The surface that this binder covers on the plasmid stabilization system protein ParE, from Gammaproteobacteria, runs across a helical face and onto the neighbouring strands, mixing hydrophobic side chains with charged ones. The binder is a 66-residue minibinder that meets it with two helices and the loop between them.

Target sequence: MRLKFTHESFNDLVRLREFIAEKNPSAAEKYARKLMSTIQNLIINPELGKILDEKPDVRELVAGNYIVRYSLRGDIIYILKVWHGKEYR

Starting binder sequence: DKKKEIKELLRIIKADLSIFIQIYRFNFDDDDDESIIVVSEEKLAYWLEDIIELIEKLIELIKEEQ

Backbone model:
């Protein structure tokens, strides 16, 4: 399995890093590495995320405080969207 | 406090570079690239220019500390 980042997920990662840096600048690097490590784990376990009822080819994975929305197409995992989970419950 | 600002900016730059490197490595596996929906190498390069601007700001903060 291979990972690809979309335009939207790239913008999401930049935005989230900015939010982390505003709250706790010393934690920004640690959050970046931990979030990316969790996303990379999808290479080994691509079906970890829950299938969305409204979009059955789209999955969501809870990664600590973050939700990762992704889709599987063949051997490629498309990272579609990343956001802070507590804001959407 | 200039020293605190310098340390904070350095950690932000390291975070941005870490994100850049990992996206770059993953998206360079290009044999079946769907370039319309994936972030382009050009867009990543523009973001790298933004990170360089942060480094320039860091250099100015170091000069002001002296």
């Amino acid at each position: 399995m291979r990972l690809k980042f979309t335009h939207e997920s790239f913008n999401d990662l930049v935005r989230l890093r900015e939010f982390i840096a505003e709250k706790n600048p010393s934690a920004a690097e640690k959050y970046a590495r931990k979030l990316m490590s969790t996303i990379q784990n999808l290479i080994i376990n691509p079906e970890l995320g829950k299938i969305l009822d409204e979009k059955p080819d789209v999955r969501e994975l809870v990664a600590g405080n973050y939700i990762v929305r992704y889709s599987l197409r063949g051997d490629i995992i498309y990272i579609l969207k990343v956001w802070h989970g507590k804001e959407y419950r | 406090d200039k020293k605190k600002e310098i340390k904070e900016l350095l950690r932000i730059i390291k975070a941005d570079l870490s994100i850049f490197i990992q996206i770059y490595r993953f998206n360079f596996d290009d044999d079946d690239d769907e370039s319309i929906i994936v972030v382009s190498e050009e867009k990543l390069a523009y973001w790298l220019e933004d990170i360089i601007e942060l480094i320039e700001k860091l250099i100015e903060l170091i000069k002001e500390e002296q």

At the start, the binder's first helix lies along the target's helices, its loop follows the strands, and its second helix covers target Phe10. All structures and binding outcomes here come from a predictive model, and none has been measured. Each design is made from and compared with the baseline, meaning the best design so far.

## Design 1: Q22M and I23M

With Q22M and I23M in its first helix, the binder is predicted to bind far worse. In the baseline, its Gln22 rests against target Met36 and hydrogen-bonds to Gln40, while its Ile23 meets target Phe5, Phe10 and Leu13. The variant cannot be placed reliably. Losing the amide or exchanging a branched side chain for a flexible one could each be responsible.

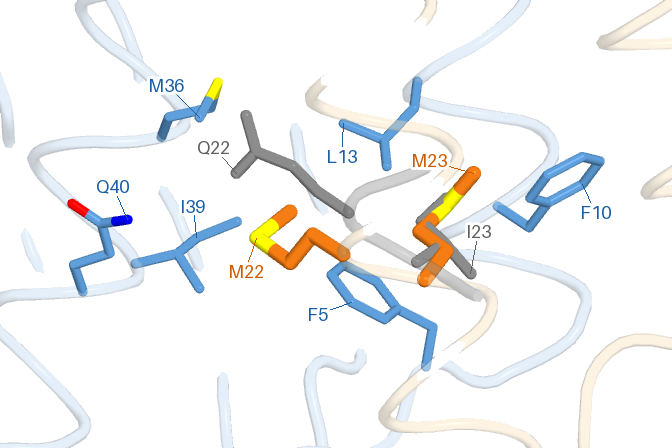
Q22M and I23M beside target Phe5, Phe10, Leu13, Met36 and Gln40, with old side chains gray, new ones orange and target residues blue. Each close-up shows one of several predicted models, with close polar atoms joined by dashes; the description keeps to bonds found in a majority of the models.

## Design 2: A15N and N27W

Pairing A15N with N27W, also in the first helix, is predicted to be very harmful. Binder Ala15 fits against target Arg17 and Ala28, and binder Asn27 hydrogen-bonds with the target strand at Lys4 and Phe5. Both replacements are larger and may crowd these sites, though there is no dependable structure to check.

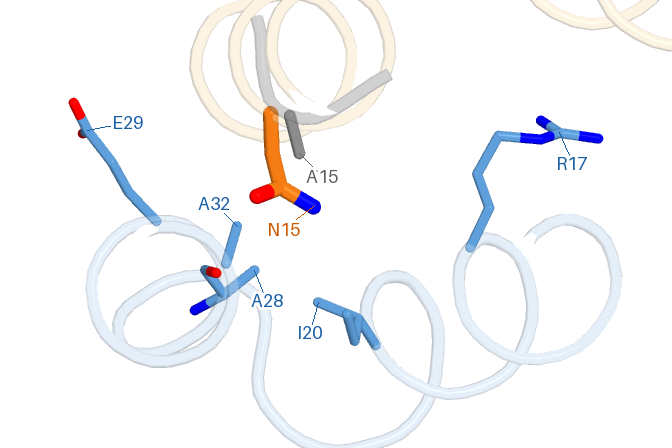
A15N among target Arg17, Ile20, Ala28, Glu29 and Ala32.

## Design 3: I37H and K43I

The design carrying I37H in the loop and K43I in the second helix is predicted to bind worse. Binder Ile37 touches target Tyr78 and shares a backbone hydrogen bond with His7, while binder Lys43 leans on target Phe10. Where the new side chains settle is uncertain, and their effects cannot be separated.

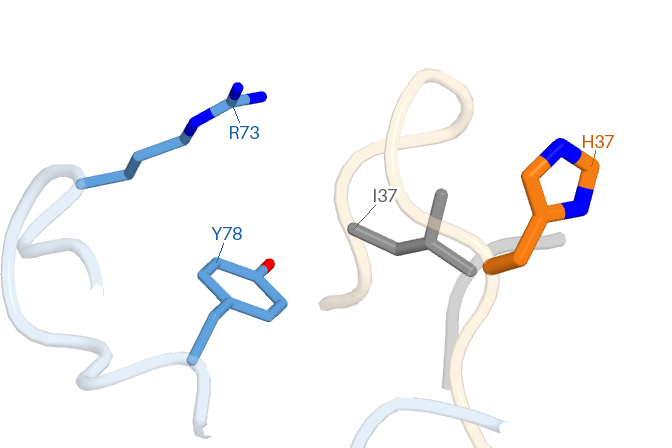
I37H near target Arg73 and Tyr78.

## Design 4: D29E

The loop substitution D29E is predicted to be harmful. Binder Asp29 only grazes target Arg2 and Lys4, and glutamate keeps the charge while adding a methylene. The variant has no trustworthy placement, and the original contacts do not explain the loss.

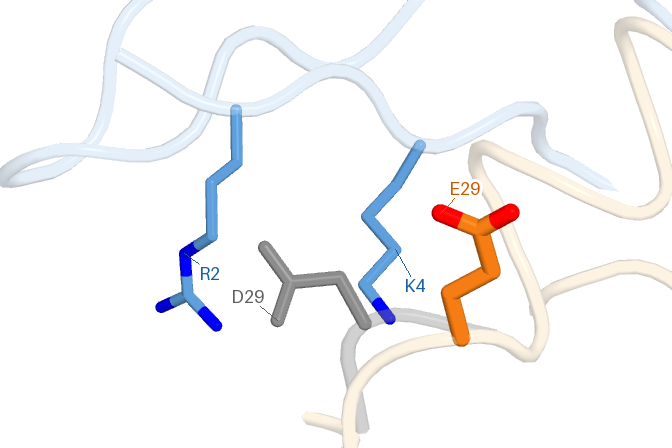
D29E beside target Arg2 and Lys4.

## Design 5: I12M

After I12M in the first helix, the binder is predicted to bind worse. Its Ile12 sits against target Arg17 and Ala21, whereas the methionine's contacts remain unresolved. Both residues are hydrophobic, so the compact, branched shape of isoleucine may be what suits this spot.

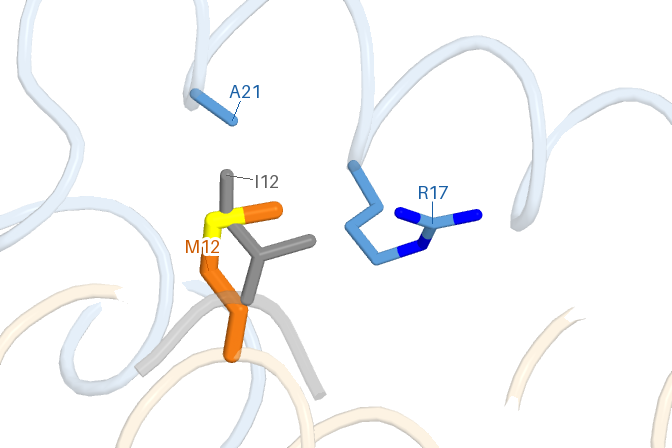
I12M next to target Arg17 and Ala21.

## Design 6: E8D, N27Y and E34N

Together, E8D, N27Y and E34N are predicted to be very harmful, leaving no reliable model of the complex. In the baseline's first helix, Glu8 contacts target Pro25, and its loop residue Glu34 brushes target Tyr78. As in design 2, an aromatic ring replaces the binder's Asn27 amide, a plausible cause that this combination does not isolate.

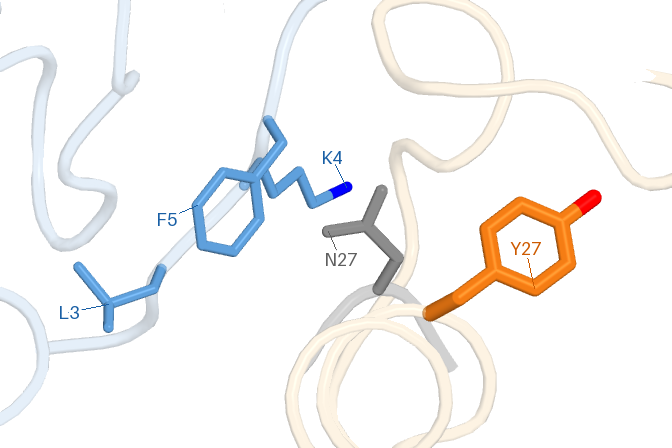
N27Y alongside target Leu3, Lys4 and Phe5.

## Design 7: N27D

With N27D alone, the design is predicted to bind far worse, and its position on the target becomes uncertain. Binder Asn27 hydrogen-bonds to the backbone of target Phe5. Aspartate is nearly the same size but is charged and lacks the amide's hydrogen-bond donor. A need for a small, neutral amide here would fit the tryptophan and tyrosine designs as well.

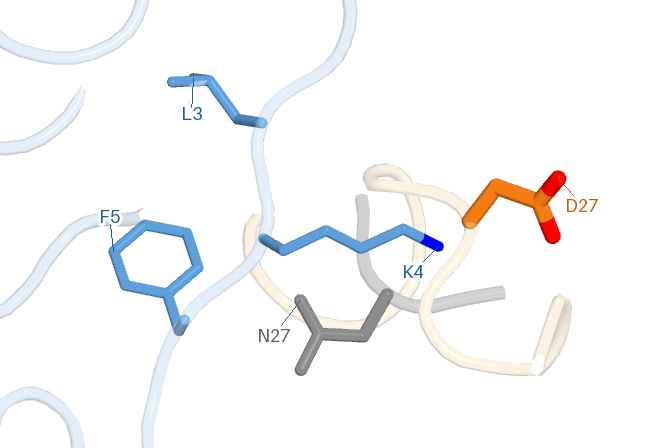
N27D laid onto the earlier design's pose, beside target Leu3, Lys4 and Phe5.

## Design 8: I37D

In the loop, I37D is predicted to be helpful, and this design replaces the starting one as the baseline. Binder Asp37 keeps the backbone hydrogen bond to target His7 and adds hydrogen bonding and packing with that residue. It gives up target Tyr78, which binder Ile36 now contacts along with target Arg73.

This rearrangement apparently outweighs the contacts lost between binder Ile23, Phe26 and Val38 and target Leu13, Phe5 and His7, respectively. Polarity alone may not suffice, given histidine in design 3, although that came with another substitution.

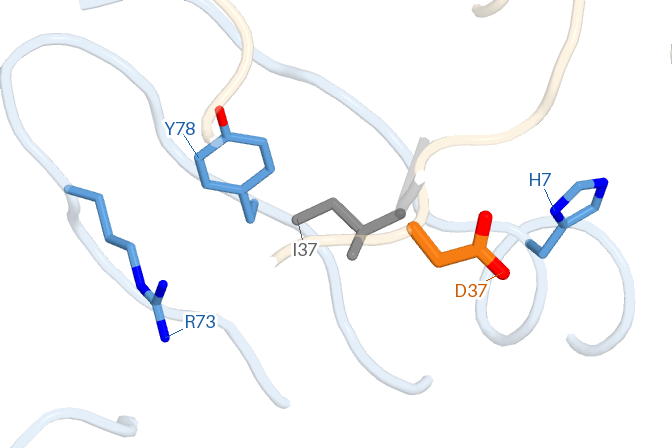
I37D with target His7, Arg73 and Tyr78.

## Design 9: V39A

Shortening a loop side chain with V39A is predicted to be harmful. Like valine, binder Ala39 pairs its backbone with target Phe5 and touches His7 and Phe10. The partners are unchanged, so they offer no direct explanation, but alanine probably fills the space less completely.

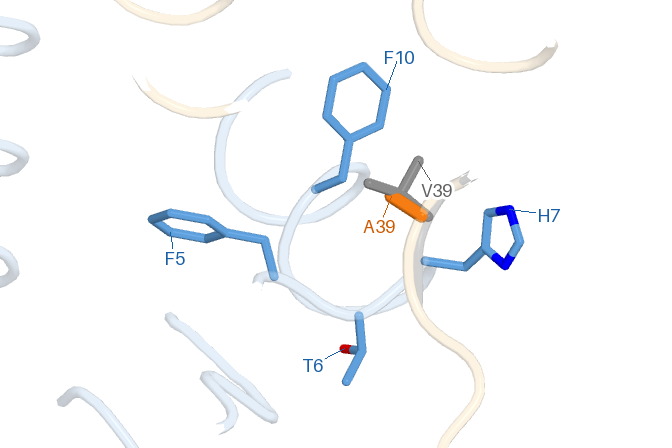
V39A amid target Phe5, Thr6, His7 and Phe10.

## Design 10: Q22S, I23L and D33S

Combining Q22S and I23L in the first helix with D33S in the loop gives a design predicted to bind far worse. Binder Ser22 loses the hydrogen bond to target Gln40 and most contact with Met36. Binder Ser33 loses the aspartate's salt bridge to target Arg73 and backbone hydrogen bond to Tyr78.

Binder Leu23 keeps target Phe5 and Phe10 and also reaches Leu13. The serines therefore look the likelier causes, though no substitution is tested separately.

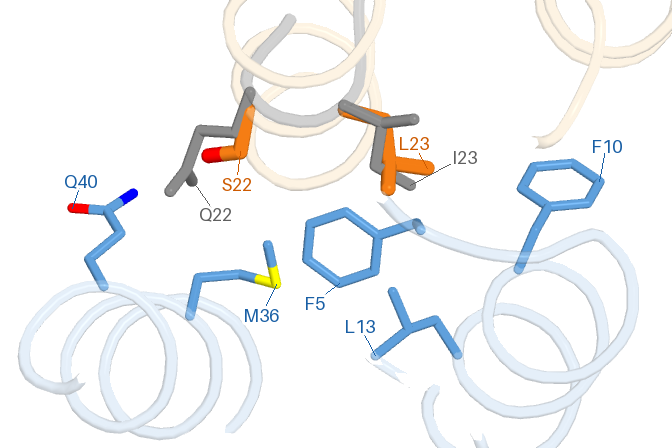
I23L and Q22S facing target Phe5, Phe10, Leu13, Met36 and Gln40.

## Design 11: I23V, V39L and L44M

The hydrophobic exchanges I23V, V39L and L44M are predicted to be harmless, but bring no clear gain and are not kept. Binder Val23 and Leu39 retain their predecessors' partners, while Met44, in the second helix, loses the leucine's contact with target Phe10. New hydrogen bonds from binder Val38 and Ser40 to target His7 may compensate.

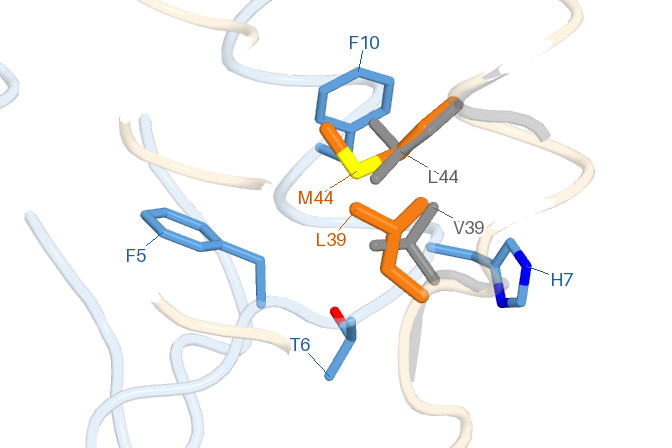
V39L and L44M around target Phe5, Thr6, His7 and Phe10.

## Design 12: A15G

With A15G in the first helix, the design is predicted to bind about as well, so the baseline stays. Binder Ala15 lies against target Arg17 and Glu29, whereas glycine only skims Ala28, Glu29 and Ala32. Binder Ile19 also loses touch with target Arg17. The alanine methyl seems to contribute little, which does not imply room for a larger group.

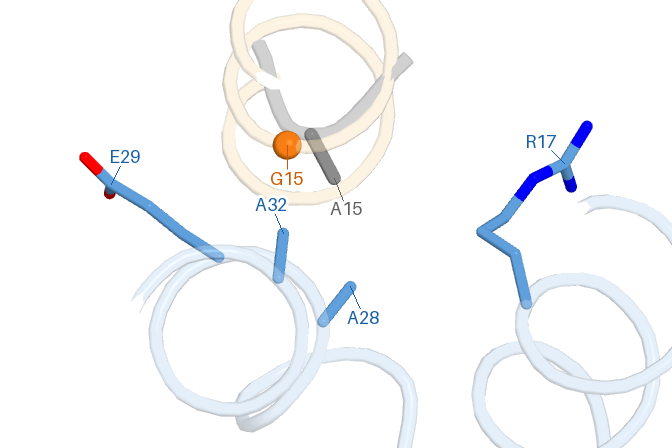
A15G opposite target Arg17, Ala28, Glu29 and Ala32.

## Design 13: V39K

The loop substitution V39K is predicted to be very harmful, and no credible bound arrangement emerges. Binder Val39 nestles against target His7 and Phe10, where a lysine would probably have to bury its charge. Taken with alanine and leucine, this suggests that the site prefers a medium-sized hydrophobic side chain.

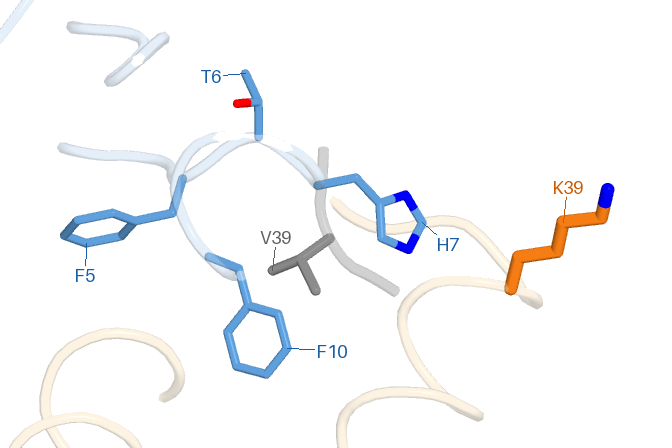
V39K laid onto the earlier design's pose, near target Phe5, Thr6, His7 and Phe10.

## Design 14: D16R

When D16R reverses a charge in the first helix, the binder is predicted to bind far worse. Its Asp16 forms a salt bridge with target Arg17, while its new Arg16 makes only a glancing contact with target Val14. Binder Glu8, Arg11 and Ile12 also lose target Pro25, Ser26 and Arg17, respectively, as other contacts form. Repulsion between the new arginine and target Arg17 plausibly shifts the helix.

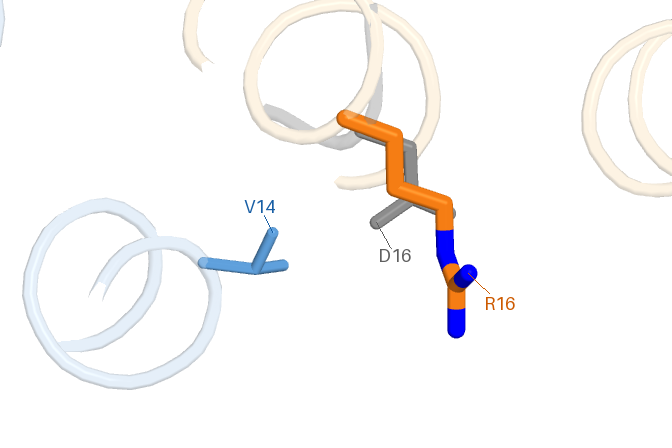
D16R near target Val14, with the old binder laid onto the new pose.

## Design 15: I19V and V38T

Making I19V in the first helix and V38T in the loop is predicted to be helpful, and both enter the baseline. Binder Val19 keeps target Met36 but gives up Leu13, Arg17 and Ala32. Binder Thr38 keeps target Tyr78 and adds Lys4, while binder Asp30 gains a salt bridge to target Arg2.

Threonine resembles valine in shape, and its hydroxyl may suit these polar neighbours. Gains in the loop could offset the helix's lost contacts, but neither substitution can be credited alone.

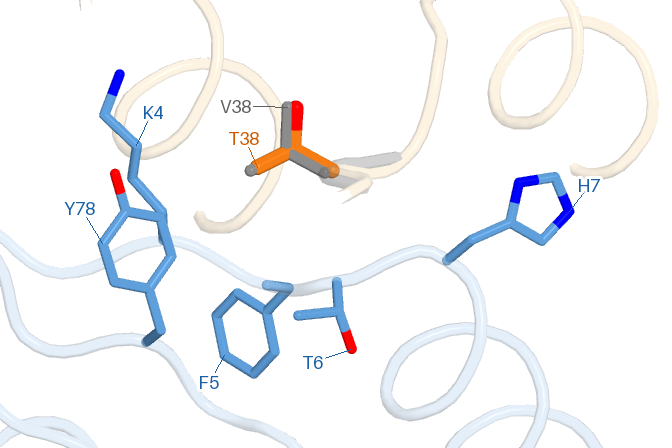
V38T beside target Lys4, Phe5, Thr6, His7 and Tyr78.

## Design 16: E8D, D32E and K43E

The design with E8D, D32E and K43E is predicted to bind better and becomes the baseline. Binder Asp8 keeps the contacts with target Pro25 and Ser26. In the loop, binder Glu32 just reaches target Arg2 and Lys4, where aspartate had no stable partner. In the second helix, binder Glu43 hydrogen-bonds to target His7, giving up the lysine's contact with Phe10 and hydrogen bond to Asn11.

Binder Asp30 and Glu34 also gain salt bridges to target Lys4. A more acidic binder may suit this region, although the individual contributions are unknown.

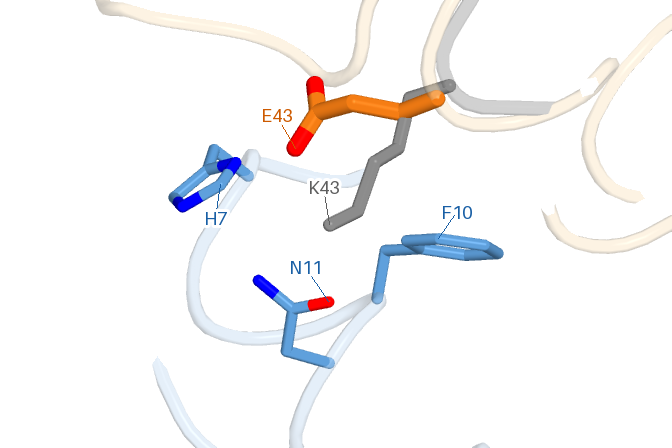
K43E with target His7, Phe10 and Asn11.

## The resulting binder

Design 16 is the best overall and is predicted to bind far better than the start, with a confidently modelled interface. It carries E8D, I19V, D32E, I37D, V38T and K43E.

Final binder sequence: DKKKEIKDLLRIIKADLSVFIQIYRFNFDDDEDESIDTVSEEELAYWLEDIIELIEKLIELIKEEQ

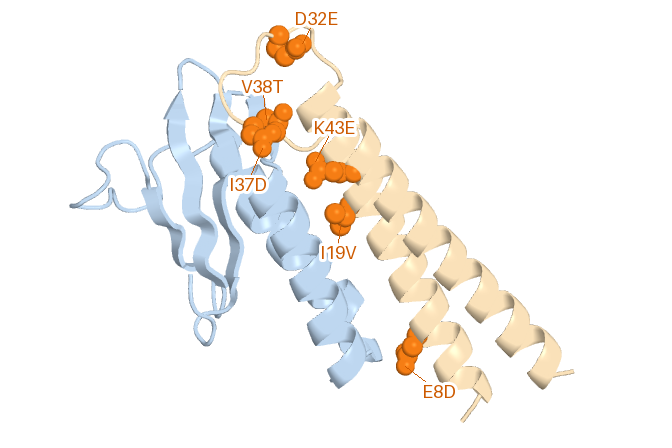
The whole final complex, with the target pale blue, the binder pale orange and side chains that differ from the start as orange spheres.

## What this target wants

Along the binder's first helix, the predictions favor a branched Ile12 and an acidic Asp16 against target Arg17, and the Asn27 amide at the backbone of target Phe5. They also support keeping binder Gln22 for target Gln40, though only through combined substitutions. Binder Ile23, Phe26 and Trp47 provide hydrophobic cover, the latter two untested by substitution.

In the loop, the predictions favor backbone pairing with target Phe5 and His7, aspartate at binder position 37, and valine or perhaps leucine at 39. The preferred design also sets binder Ile36 and Thr38 against target Tyr78, acidic loop residues near target Arg2 and Lys4, and binder Glu43 beside target His7.

The predictions argue against arginine at binder position 16, methionine at 12, aspartate or probably an aromatic ring at 27, and alanine or lysine at 39. Even conservative substitutions deserve checking, since D29E is predicted to be harmful at a position that hardly meets the target.